Q: The target is a peptidase inhibitor from Streptomyces, with this sequence: MSVFSGVRTKAGVVSGAVLLAGLGIGATSGTAAAASGDCPKGWFCVWAGENYTGRMQKVQYDNADLSSHTVFANGFRSAFNNGNSCDVQVYGGKNYTKSLGTLKRGQKGSSDEVTIKVLSNKWVNCR

The starting minibinder is: SEELADRVFFLALDLFKQPPEEAAELLAEFAKEKGVDPAGASFTFWYDGVRITYRFLPGKVIPEVERLQ

A: The structures and the effects of each edit are computed predictions, not measurements.

Q: Would Y47T likely compromise the binder's hold on the target?

A: Unlikely; the predicted hold stays about the same. On the binder's strand, tyrosine lies against target G106 and Q107. Threonine keeps only Q107, while binder D6 gains target L100, so the ring seems dispensable. The starting design remains the parent, the best so far and the base for the next variant.

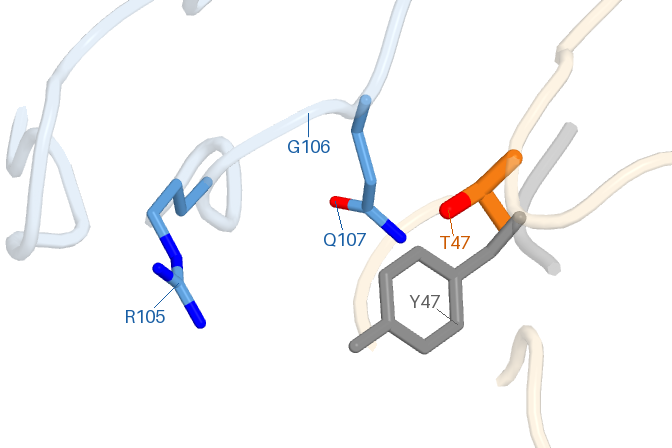
Y47T near target R105, G106 and Q107, with the old side chain gray, the new one orange and target residues blue. In every panel, a dashed line is a polar contact in that particular model; only those that persist from model to model count as bonds in the text.

Q: Does W46E do anything to binding at all?

A: Yes, it greatly strengthens predicted binding. Both residues make a backbone hydrogen bond with target K108 and rest against it, and binder D6 loses target I116. Glutamate's negative charge probably suits that lysine better than a bulky, neutral ring does. This variant becomes the parent.

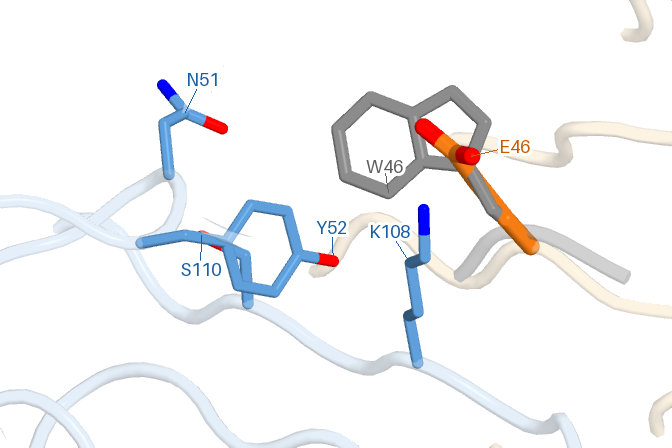
W46E beside target N51, Y52, K108 and S110.

Q: Will the target be bound less tightly after F43Y?

A: Yes, far less tightly in the prediction. Either ring on this strand touches target S111 and V114, but the binder shifts, its A5 losing target V114 and its D6 regaining I116. The added hydroxyl may fit poorly in a snug, partly nonpolar spot. The parent keeps F43.

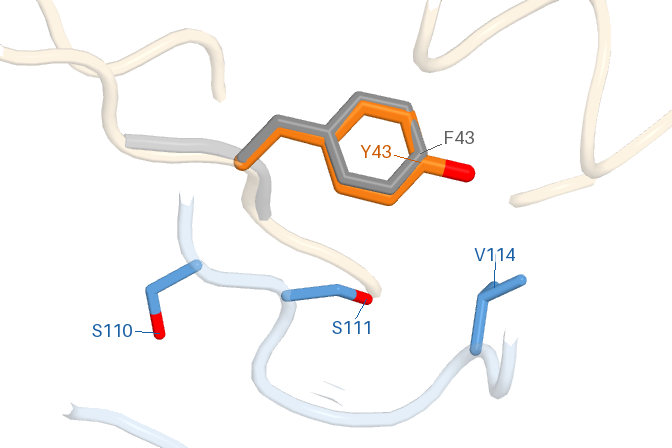
F43Y near target S110, S111 and V114, with the old binder overlaid on the new pose.

Q: Say whether D6L+L13H hurts or helps binding.

A: It hurts predicted binding badly, so neither helix edit is kept. At position 6, leucine settles against target L100 and I116, which aspartate only grazes. Histidine trades L13's contact with target L103 for K104 and hydrogen bonds to Q107. The binder moves, and its F9 loses target S111. Losing the hydrophobic contact with L103 is a plausible cost, though the edits' effects cannot be separated.

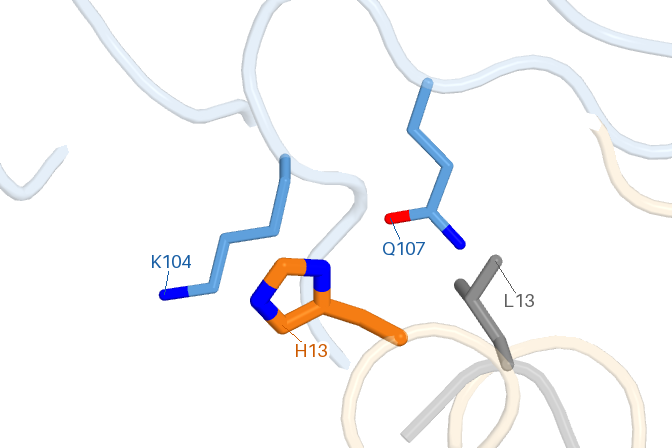
L13H near target K104 and Q107, with the old binder overlaid on the new pose.

Q: Would F10Y likely loosen the binder's hold?

A: Yes, the modelled hold is weaker, and F10 stays. From the helix, phenylalanine meets target V90, L100, G101 and I116. Tyrosine loses G101, and binder E46 no longer packs against target K108. This greasy patch probably offers a hydroxyl little in return for shedding its water.

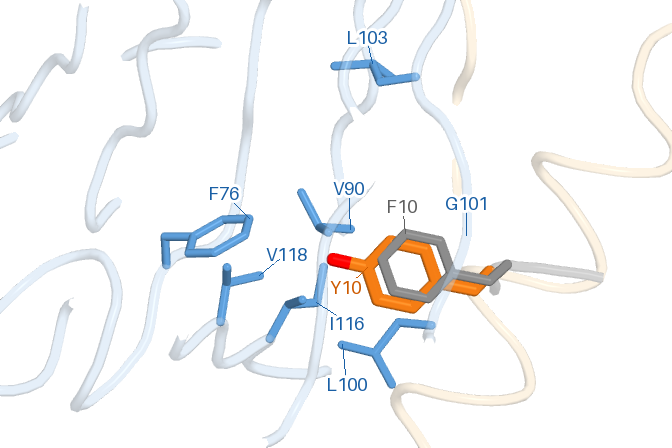
F10Y among target residues including V90, L100, G101 and I116.

Q: Does A5L+F10Y change binding?

A: Yes, it sharply weakens predicted binding, and the parent stands. Leucine at helix position 5 touches target V114, as alanine does. Tyrosine here keeps all of F10's partners and adds target L103, while binder D6 gains I116. These contacts don't explain the drop, though the milder loss with F10Y alone suggests leucine adds a cost in this pairing.

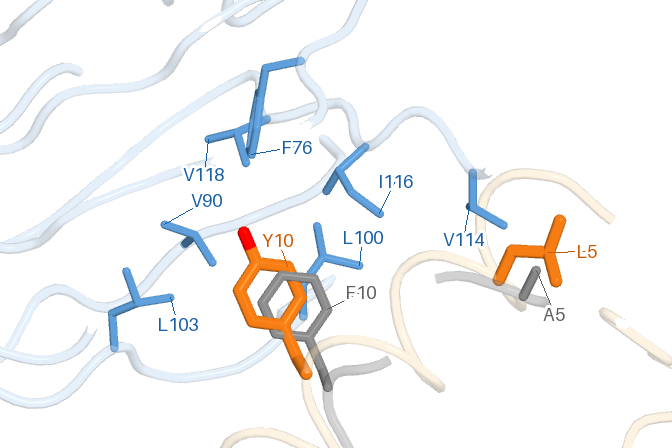
A5L+F10Y among target residues including V90, L100, L103, V114 and I116.

Q: Will the target be held less tightly after Y47F?

A: Yes, it is predicted to be, so the edit is dropped. The parent's tyrosine reaches target K104, G106 and Q107, whereas phenylalanine misses K104. Removing the hydroxyl leaves a wholly nonpolar ring, likely a poor match for these polar neighbors.

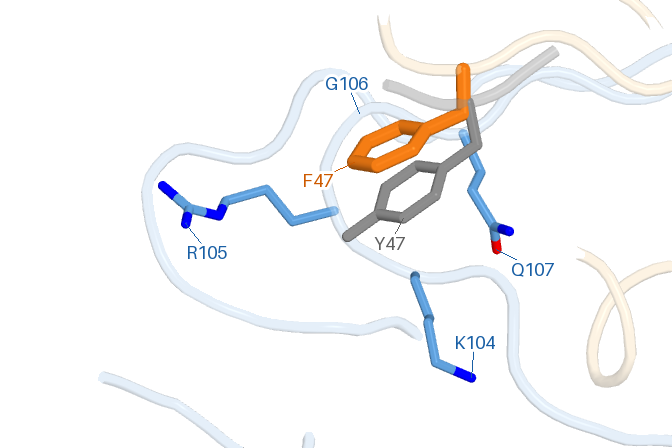
Y47F beside target K104, R105, G106 and Q107.

Q: Does L13Y+S42K hurt or help?

A: It hurts computed binding greatly, and neither edit carries forward. Tyrosine keeps target L103 and Q107, adds K108 and G109, and hydrogen bonds to the G109 backbone. On the strand, lysine retains the backbone bonds with target D112 but loses serine's side-chain hydrogen bond to it. Binder F10 gains target L103, while binder K17 approaches the similarly charged target K104. The lost bond, repulsion or crowding could each contribute.

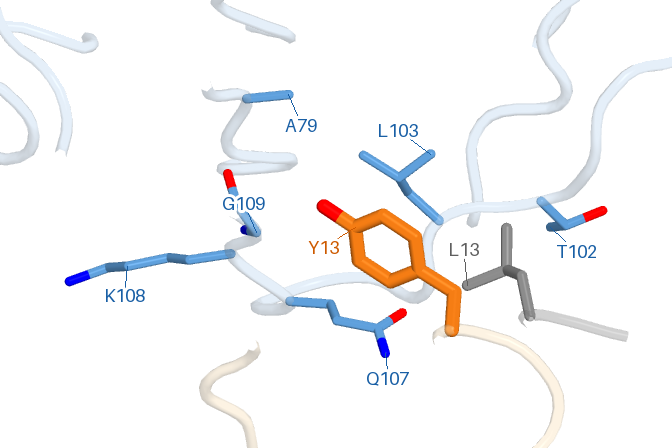
L13Y among target residues including L103, Q107, K108 and G109.

Q: Would E46Q likely compromise the hold?

A: Yes, severely, according to the prediction. Glutamine preserves the backbone bond and packing with target K108, but the binder changes position. Since glutamine is nearly glutamate's shape without its charge, the charge appears to be what matters. The parent keeps E46.

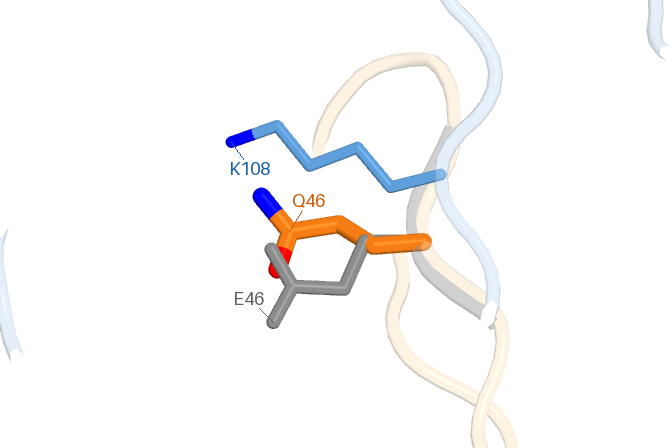
E46Q beside target K108, with the old binder overlaid on the new pose.

Q: Does D6S do anything to binding?

A: Not really; it is predicted to be neutral and is not kept. Serine sits more closely against target L100 and I116 than aspartate does. Binder E2 and R7 gain target K117 and L100 respectively, while binder Y47 loses K104. Position 6 apparently needs no charge.

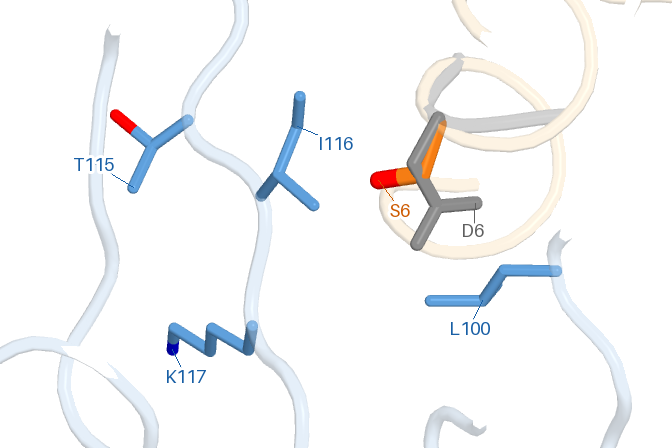
D6S near target L100, T115, I116 and K117, with the old binder overlaid on the new pose.

Q: Will the target be bound less tightly after Y47Q?

A: No, more tightly in the prediction. Glutamine gives up the ring's contacts with target K104 and G106 but stays against Q107 and hydrogen bonds to it. Binder F10 also gains target L103. A flexible, neutral amide seems well suited to this polar edge. The new parent carries W46E+Y47Q.

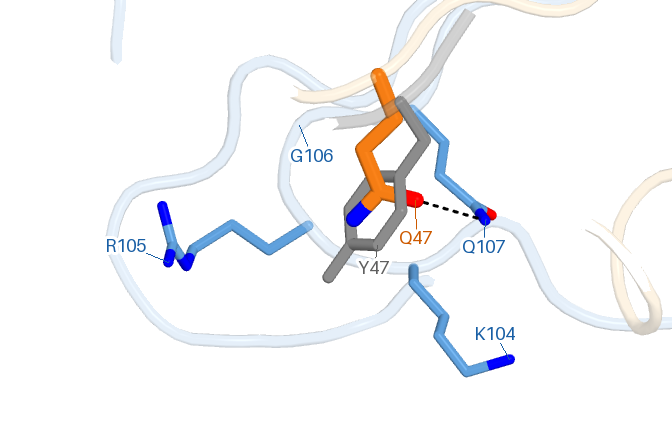
Y47Q beside target K104, R105, G106 and Q107.

Q: Say whether D6I+T44S hurts or helps.

A: Neither, as modelled, so the parent is unchanged. Isoleucine touches target I116 as aspartate does, and serine keeps threonine's backbone pairing with target S110, which needs no particular side chain. Binder L13 loses a backbone hydrogen bond to target Q107 without evident net cost.

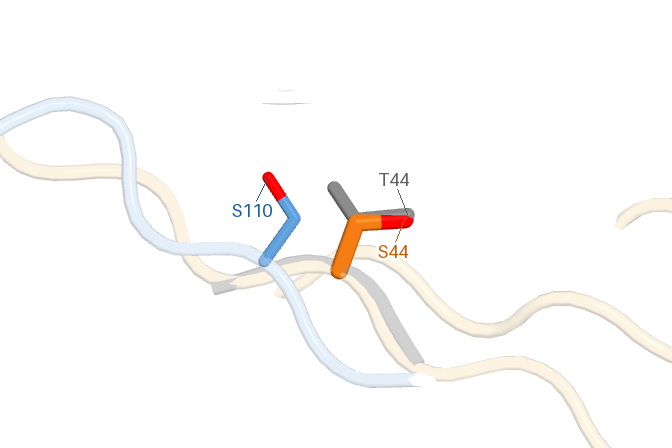
T44S beside target S110.

Q: Would Q47S likely weaken the hold?

A: Unlikely; the expected hold is much the same, and Q47 stays. Serine still touches target Q107 but loses the hydrogen bond. Being polar and uncharged may therefore count for more here than that particular bond.

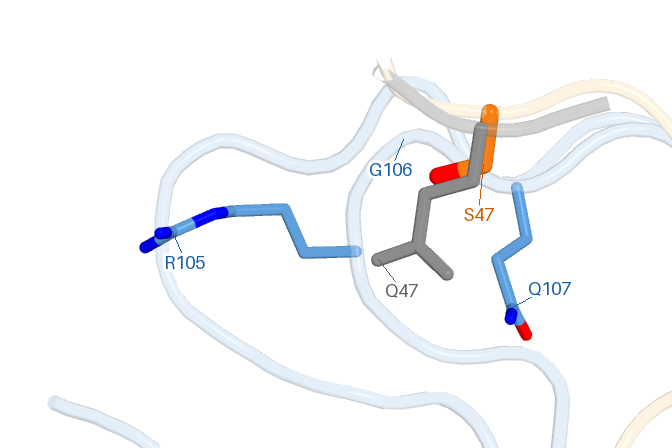
Q47S near target R105, G106 and Q107.

Q: Does E46D affect binding at all?

A: Yes, it weakens predicted binding, so E46 remains. In this parent, glutamate forms a salt bridge with target K108. Aspartate keeps the backbone bond and packing but loses the bridge, presumably because it is one carbon shorter. Binder L13's backbone bond to target Q107 also disappears.

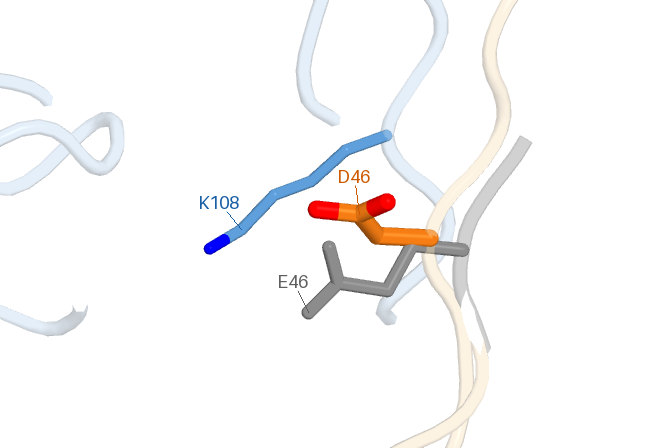
E46D beside target K108.

Q: Will binding be less tight after F10L+G40N?

A: Yes, modelled binding is far looser, and both edits are dropped. Leucine keeps target V90, L100 and G101 but loses L103 and I116. On the strand, asparagine only brushes target D112 and E113, like glycine. Binder E2 gains a hydrogen bond to target T115, and binder A41 meets E113. An underfilled hydrophobic patch is a likely cause, though replacing the flexible glycine could also matter.

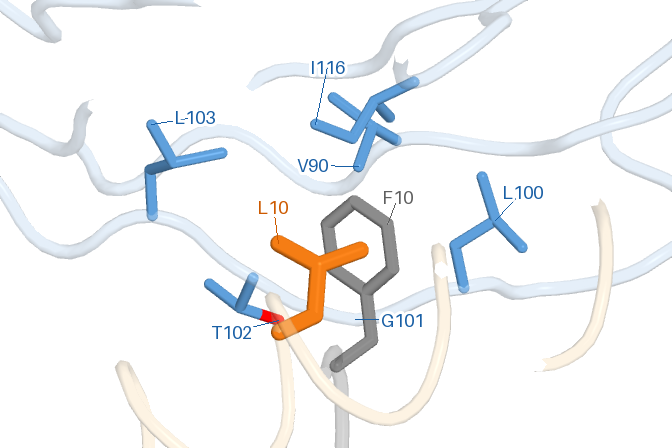
F10L among target V90, L100, G101, T102, L103 and I116.

Q: Does Q47E help or hurt?

A: It hurts predicted binding, and the parent keeps Q47. Glutamate still touches and hydrogen bonds to target Q107, but binder F9 loses target S110 and binder L13 loses its backbone bond to Q107. Negative charge seems unwelcome here, although the local contacts don't show why.

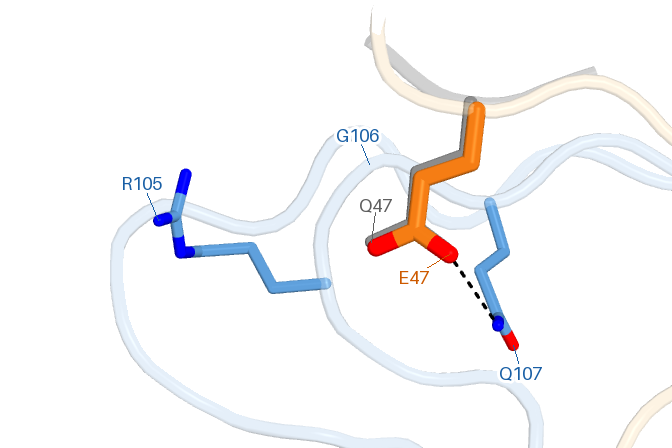
Q47E near target R105, G106 and Q107.

Q: Would P38L+F45I likely compromise the hold?

A: Unlikely; the predicted hold tightens, and this variant becomes the parent. In a binder loop, leucine just reaches target V114, where proline has no steady partner. On the strand, isoleucine meets target Q107 in place of phenylalanine's contact with G109. Binder E2 gains a salt bridge with target K117, binder E3 and D6 meet K98 and L100 respectively, and binder F10 loses L103. The pair may seat the helix better, but neither edit can be credited alone.

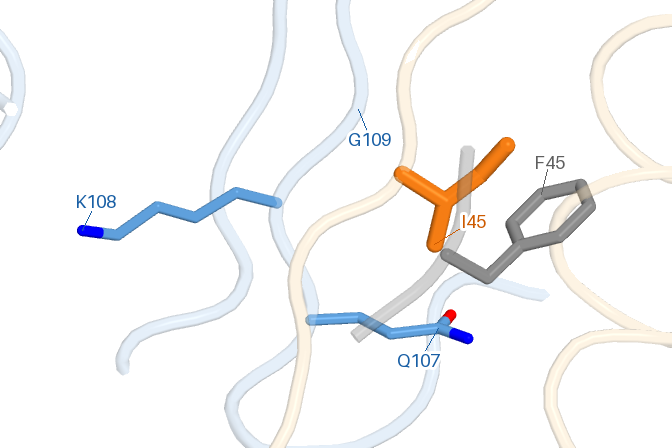
F45I beside target Q107, K108 and G109.

Q: Which variant is best overall?

A: P38L+F45I+W46E+Y47Q, predicted to bind far better than the start, with a confidently modelled interface. Its sequence is: SEELADRVFFLALDLFKQPPEEAAELLAEFAKEKGVDLAGASFTIEQDGVRITYRFLPGKVIPEVERLQ

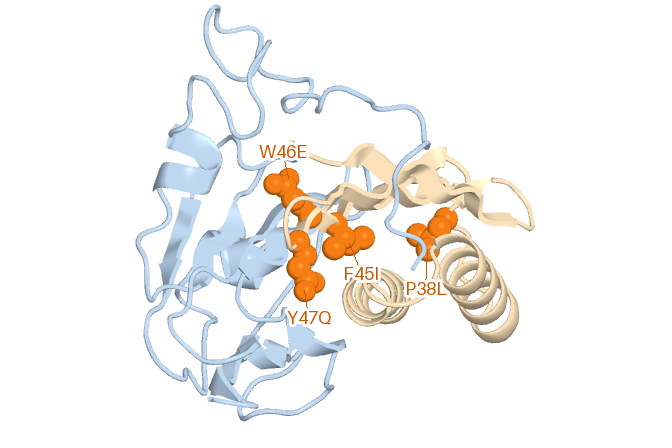
The final complex, with the target pale blue, the binder pale orange and the side chains changed by P38L+F45I+W46E+Y47Q as orange spheres.

Q: What does this target want from a binder?

A: The predictions favor a binder strand whose positions 42, 44 and 46 pair through the backbone with target D112, S110 and K108, beside a helix that lays F9, F10 and L13 across the surface around target L100, L103 and I116. They prefer phenylalanine at binder positions 10 and 43, glutamate at 46 for its charge and reach, and a neutral polar residue such as glutamine or serine at 47. On evidence from paired edits only, they also favor keeping L13 and S42 and combining L38 with I45. Position 6 appears tolerant. They disfavor tyrosine at 10 or 43, an uncharged or shortened side chain at 46, and phenylalanine or glutamate at 47.